Biochemist: How does a small protein grip a surface where greasy side chains lie among charged and polar ones? It has to cover the hydrocarbon without stranding a charge away from water. Our target is an ArnR1-like winged helix-turn-helix domain-containing protein from Virgibacillus, and the binder is a 69-residue minibinder.

The target sequence is: MKTGKEIKKQNNLNLIEVSILVNLRKHRGRLVTVDLISKNPEDQTLIHKYIDGLVKKEFVEKIGEDAYRLSVHGAKLELLQA

The starting binder is: SLGLNMTQEEIVEAAREENLTAVETRFVYKNKADKPSFSDEDRDELAESFMEIYDEAVAEEEAAAAENQ

Here is the predicted structure of the unmutated complex.
């Protein structure tokens, strides 16, 4: 079983990025804005800081100016295996 | 499964190794393993309960450091 730390090493992802991906998987591929990921303003600032890196790595798709969803690659990441 | 399968102890350890802030640590905990029945309020309550454990661990480290003075 892989921990979040080991998943980070394998995929060159930090724990925050992994946590964003887990959240987006709970939305089952729907488009969401950052405020749907978390209503907490401090969380939103954190998400904005890291989510564009996930888009650049092609694990997240950005649609328009402020909506995001898992890409096919993000949905298939082994961070999701037990 | 979502794949982020970490115990509270593993999250505390990872948070220390990554030098995460309290906000970052809480966010990681809120988004650990998928429970389909959790609402946002339920996740916030779980995260607050976890943060008490994290805050206690930090306080113990600070007390130990102060004792070395």
């Amino acid at each position: 079983m892989k921990t979040g730390k080991e998943i980070k090493k394998q995929n060159n992802l930090n724990l925050i990025e992994v946590s964003i991906l887990v959240n987006l998987r709970k939305h089952r591929g729907r488009l969401v804005t950052v405020d749907l990921i978390s209503k907490n303003p401090e969380d939103q600032t954190l998400i904005h800081k890291y989510i564009d890196g996930l888009v650049k790595k092609e694990f997240v798709e950005k649609i328009g100016e402020d909506a995001y969803r898992l890409s096919v690659h993000g949905a298939k990441l082994e961070l999701l295996q037990a | 499964s979502l794949g982020l399968n970490m115990t509270q102890e593993e999250i505390v350890e990872a948070a220390r190794e990554e030098n995460l802030t309290a906000v970052e640590t809480r966010f990681v905990y809120k988004n650990k393993a998928d429970k389909p029945s959790f609402s946002d309020e339920d996740r916030d309550e779980l995260a607050e309960s976890f943060m008490e454990i994290y805050d206690e661990a930090v306080a113990e480290e600070e007390a130990a450091a102060a004792e070395n003075q």

Structural biologist: Every structure and outcome here is a computed prediction, not a measurement. Each variant is compared with the working design, the best binder so far.

Biochemist: What does L4A/E24G do, in a loop and helix 2 of the binder?

Structural biologist: Computed binding goes down. Both substitutions trim side chains, and glycine tends to loosen a helix, but neither this variant nor the starting binder can be placed reliably on the target, so contacts offer no explanation.

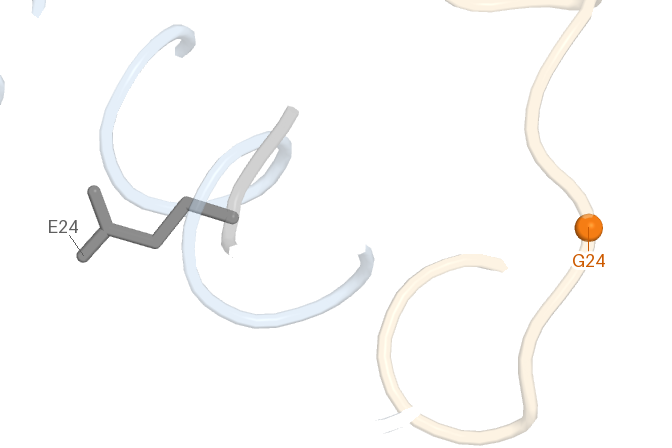
E24G, with the old binder laid onto the new pose, the old side chain gray and the new one orange; target residues, blue in close-ups, are too distant to be drawn here. Only one of the repeated predictions is pictured each time, with dashes for its possible hydrogen bonds; the text goes by what most predictions agree on, which may be fewer bonds.

Biochemist: And V28K/K32M, both in helix 2?

Structural biologist: Predicted binding is weaker. The pair effectively moves a lysine one turn along the helix. The binding mode remains uncertain, and this variant alone cannot separate the two effects.

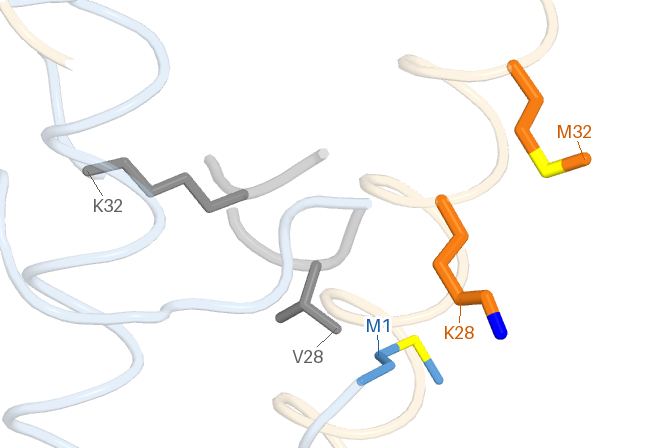
V28K/K32M with target M1, the old binder laid onto the new pose.

Biochemist: What about E24N/A33G, in the same helix?

Structural biologist: It is inferior by the score. Asparagine and glycine both favor helices less than the residues they replace, which may matter, though there is no dependable complex to inspect.

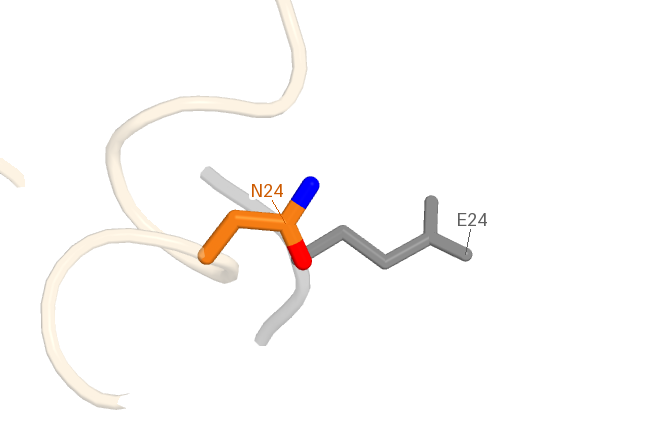
E24N, the old binder laid onto the new pose, with no target residue near enough to draw.

Biochemist: Suppose that position takes a large aromatic, E24W?

Structural biologist: That is computed to be unfavorable, so the starting binder remains the working design. Tryptophan offers plenty of nonpolar surface, yet no clear docking arrangement emerges.

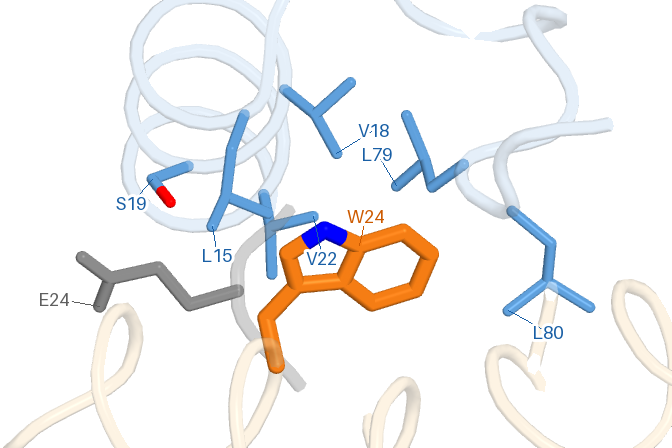
E24W with target L15, V18, S19, V22, L79 and L80, the old binder laid onto the new pose.

Biochemist: What does K32M do alone?

Structural biologist: Computed binding goes up sharply, and this becomes the working design. The binder now has a well-defined position, with its M32 against target V18, S19 and V22. Methionine is long and flexible like lysine but uncharged, so it can presumably cover those valines without the cost of burying a charge. Since V28K/K32M differs only by V28K, that lysine accounts for the pair's poor showing.

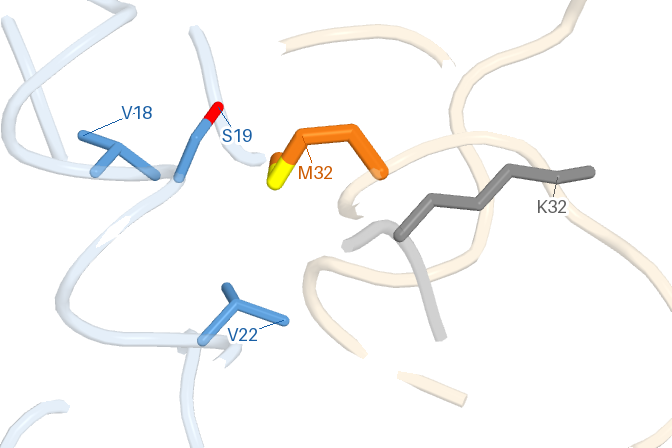
K32M with target V18, S19 and V22.

Biochemist: With M32 in place, how does E24M/V28S fare?

Structural biologist: It is predicted to bind far more weakly. In the working design, binder E24 rests on target I16 and L46, and binder V28 on target L15. The variant loses that defined arrangement. A small polar serine is probably a poor partner for leucine, but either substitution could be responsible.

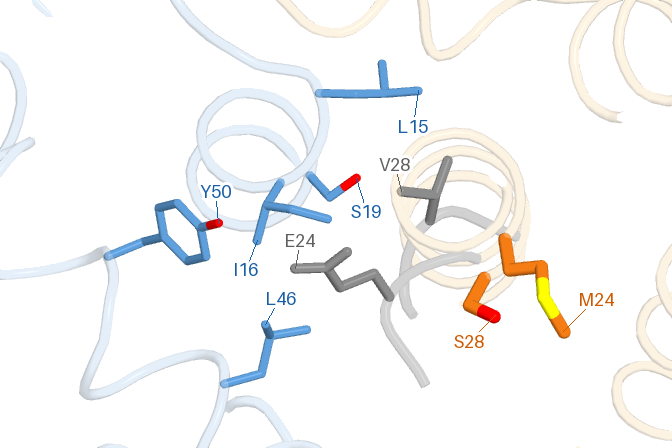
E24M/V28S laid onto the earlier design's pose, with target L15, I16, S19, L46 and Y50.

Biochemist: And L2I/V23T, in the N-terminal loop and helix 2?

Structural biologist: Predicted binding is essentially unchanged, and neither is kept. Binder L2 only grazes target M1, L79, L80 and Q81, while isoleucine brushes target R25 instead. Threonine, shaped much like valine, lies against target E42 just as binder V23 does. Little seems to be gained or lost.

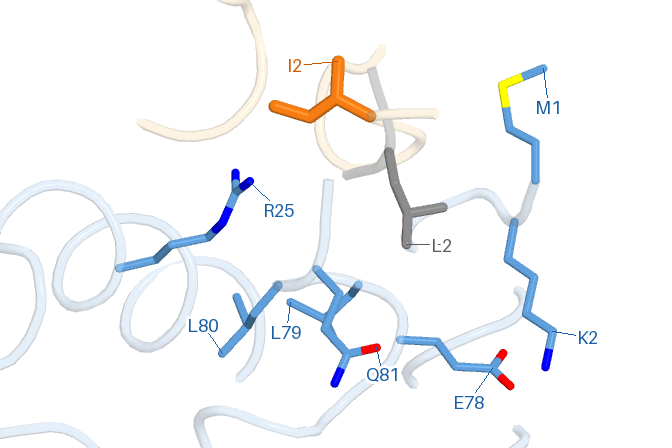
L2I with target M1, K2, R25, E78, L79, L80 and Q81.

Biochemist: What happens with E24Y?

Structural biologist: Computed binding drops steeply. Where binder E24 lies against target I16 and L46, tyrosine leaves the binder without a reliable placement. Together with E24W, this suggests that bulky rings fit poorly here, even beside hydrophobic neighbors.

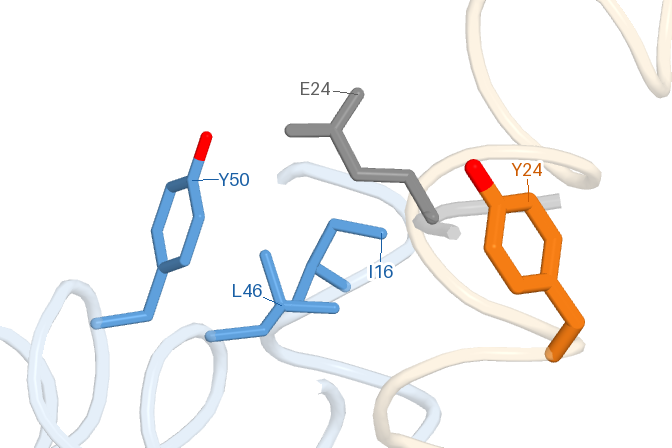
E24Y laid onto the earlier design's pose, with target I16, L46 and Y50.

Biochemist: Back in the loop, what about L4H?

Structural biologist: It is about level by the score, so leucine stays. Binder L4 leans on target V22, whereas histidine lies against target Q81 and hydrogen-bonds to it. Binder E18 also gains packing against target K8. The new contacts appear to offset the lost one.

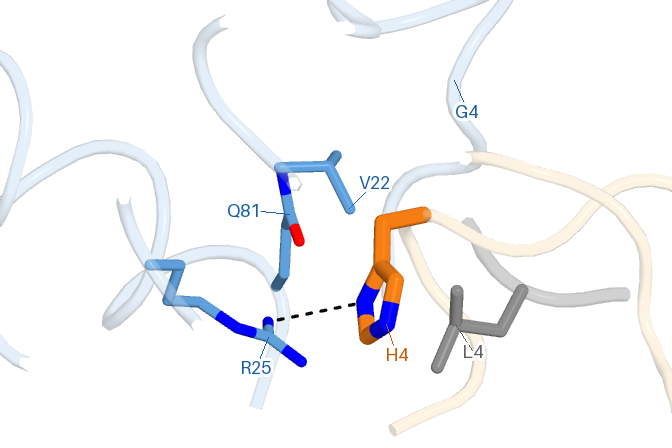
L4H with target G4, V22, R25 and Q81, the old binder laid onto the new pose.

Biochemist: How does E18H, in helix 1, compare?

Structural biologist: Predicted binding is much stronger, making K32M/E18H the working design. Binder E18 forms a salt bridge with target K8, while histidine only skims target N14 and L15, which hardly explains the gain. But the binder shifts: its L4 reaches target L21 and L77, and its A14 meets target L15. Binder R43 also leaves the like-charged target K26, although binder M32 loses target S19. The benefit plausibly comes from more hydrophobic contact and less repulsion.

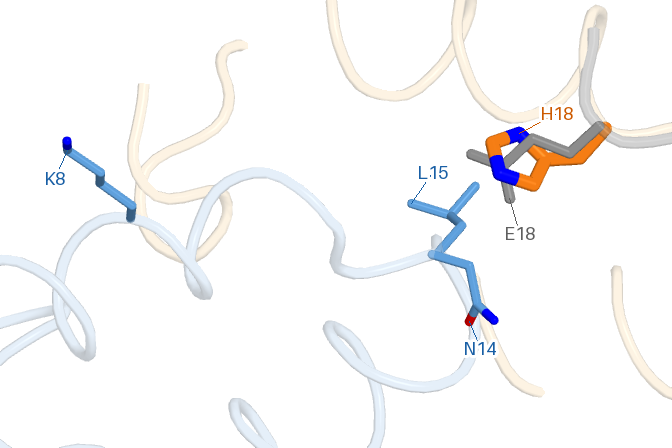
E18H with target K8, N14 and L15.

Biochemist: What about a charge reversal in helix 3, E45R?

Structural biologist: It is computed to be strongly unfavorable. Neither side chain makes a lasting contact with the target, yet binder L4 loses its hold on target L21 and L77. The effect seems indirect, and the contacts do not show how it arises.

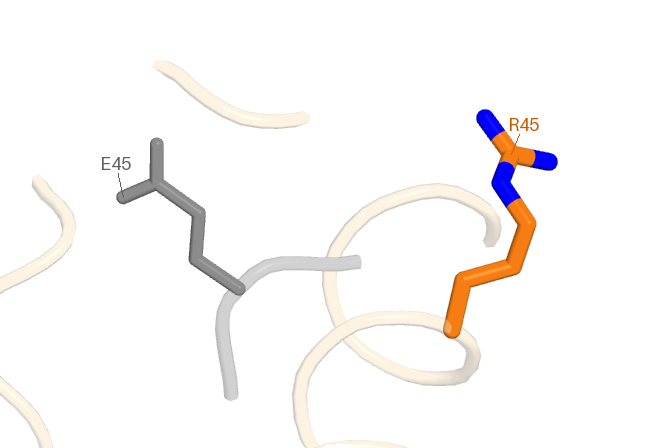
E45R, the old binder laid onto the new pose, with no target residue near enough to draw.

Biochemist: And N31L, in helix 2?

Structural biologist: That variant is predicted to bind more weakly. Binder N31 sits against target S19, hydrogen-bonds to target N23 and has a backbone hydrogen bond with target K26. Leucine touches target S19, N23 and I37, but those bonds disappear. Elsewhere, binder M32 regains target S19 and binder M6 loses target L15. Extra packing apparently cannot replace the polar pairing.

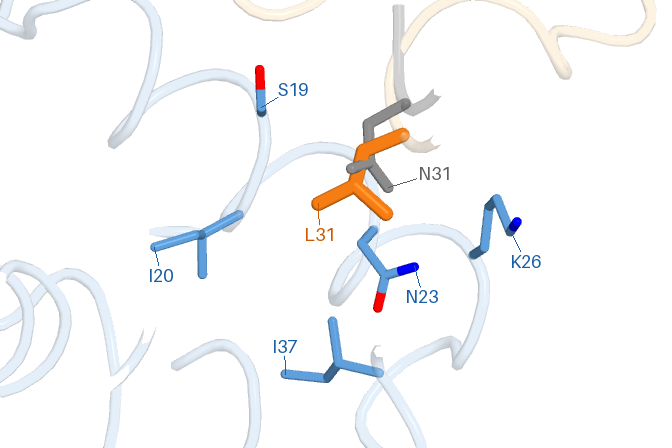
N31L with target S19, I20, N23, K26 and I37.

Biochemist: What does H18E/E45R do?

Structural biologist: Computed binding goes up, and both are carried forward, leaving K32M/E45R as the working design. Where histidine makes only glancing contact, the restored binder E18 forms a salt bridge with target K8, lies against target N14 and L15, and hydrogen-bonds to the L15 backbone. Binder M6 gains target G4 and K8, and binder E13 pairs with target K5. Binder L4 loses target L21, and binder N31 loses its backbone bond with target K26.

These substitutions depend on each other: histidine is favored at binder position 18 alongside E45, but glutamate is favored alongside R45. Since R45 still has no persistent target contact, the reason for that coupling is unclear.

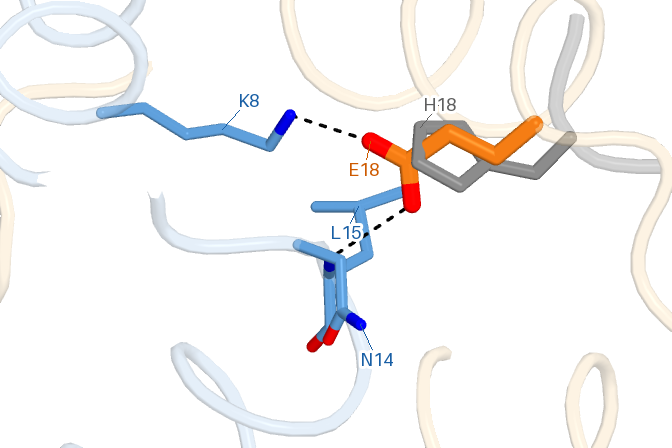
H18E with target K8, N14 and L15.

Biochemist: How does M32L compare?

Structural biologist: Computed binding holds about steady, and methionine stays. Leucine covers target V18 and V22 as methionine does, and adds target S19. The position seems to need a nonpolar side chain of about this size, with no special role for sulfur.

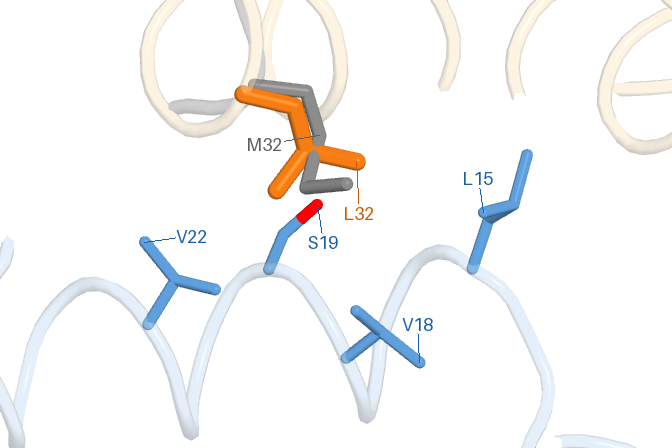
M32L with target L15, V18, S19 and V22.

Biochemist: And a shorter acid, E24D?

Structural biologist: There is little difference by the score, so glutamate remains. Aspartate keeps the contact with target I16 but no longer reaches target L46. That extra reach appears dispensable when the side chain stays acidic and modest in size.

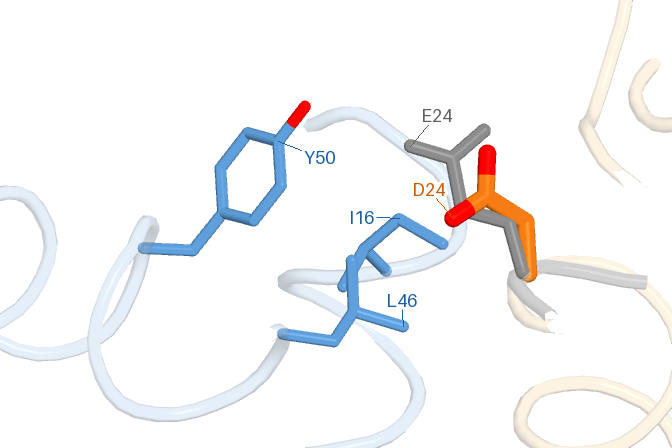
E24D with target I16, L46 and Y50.

Biochemist: What about R26Y, also in helix 2?

Structural biologist: Predicted binding is far weaker. Binder R26 hydrogen-bonds to target N40 and forms salt bridges with target E42 and D43, whereas tyrosine finds no stable partner. Binder M6 also loses target G4, K8 and L15. Binder L20 gains target L15 and I16, and binder N31 recovers its backbone bond with target K26, but these do not compensate. The acidic patch most likely needs a positive partner.

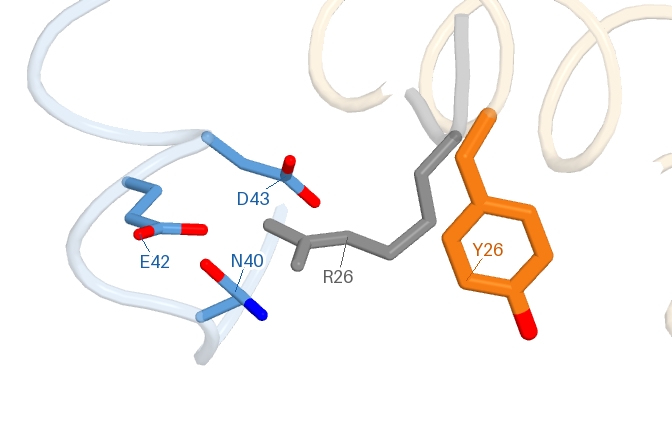
R26Y with target N40, E42 and D43.

Biochemist: And N31E?

Structural biologist: It is predicted to bind about as tightly, and is not adopted. Like asparagine, glutamate touches target S19 and hydrogen-bonds to target N23. It adds packing against N23, plus a salt bridge and a backbone hydrogen bond with target K26, while binder R26 loses its bond to target N40. Set beside N31L, this suggests that keeping a hydrogen bond to target N23 matters more than adding contacts.

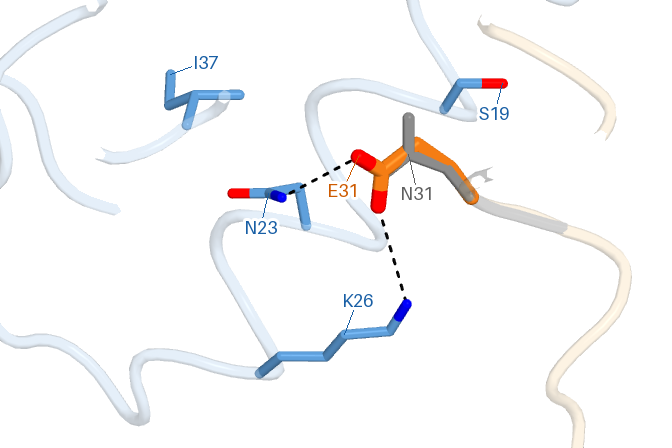
N31E with target S19, N23, K26 and I37.

Biochemist: Which design comes out best overall?

Structural biologist: K32M/E45R, which has a confidently modelled interface and far stronger predicted binding than the start.

Its sequence is: SLGLNMTQEEIVEAAREENLTAVETRFVYKNMADKPSFSDEDRDRLAESFMEIYDEAVAEEEAAAAENQ

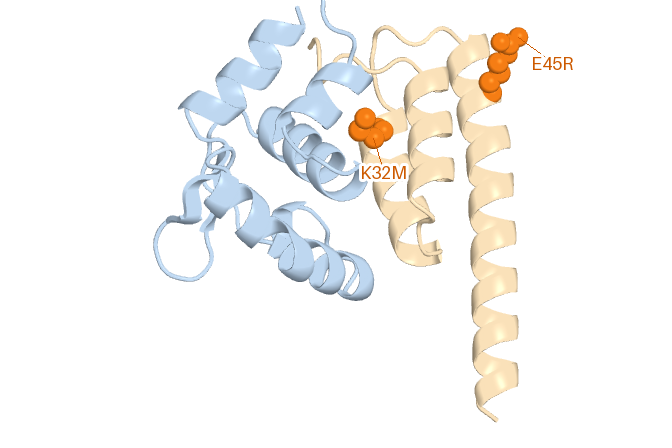
The whole final complex, with the target pale blue, the binder pale orange and the side chains that differ from the start as orange spheres.

Biochemist: So what does this target want from a binder?

Structural biologist: The predictions favor a helix with a nonpolar face bordered by matching charges. Binder position 32 suits methionine or leucine over target V18 and V22. Binder V28 covers target L15 and I16, and binder F27 nestles among target I16, S19, I20, D43, L46 and I47, although no variant tests F27.

Around that core, they favor positive side chains facing the target's acids: binder R26 pairs with target E42 and D43, and the untested binder K30 with D43. Binder E13 and E18 meet target K5 and K8, though the best residue at 18 depends on position 45. Binder position 31 suits asparagine or glutamate, able to hydrogen-bond to target N23, and position 24 accepts either acid. The loop is more forgiving, taking leucine or histidine at binder position 4.

In the binder, the predictions argue against lysine at 28 or 32, large aromatics at 24, leucine at 31 and trading R26 for tyrosine. They also favor judging positions 18 and 45 together, because the same substitution can help in one background and harm in another.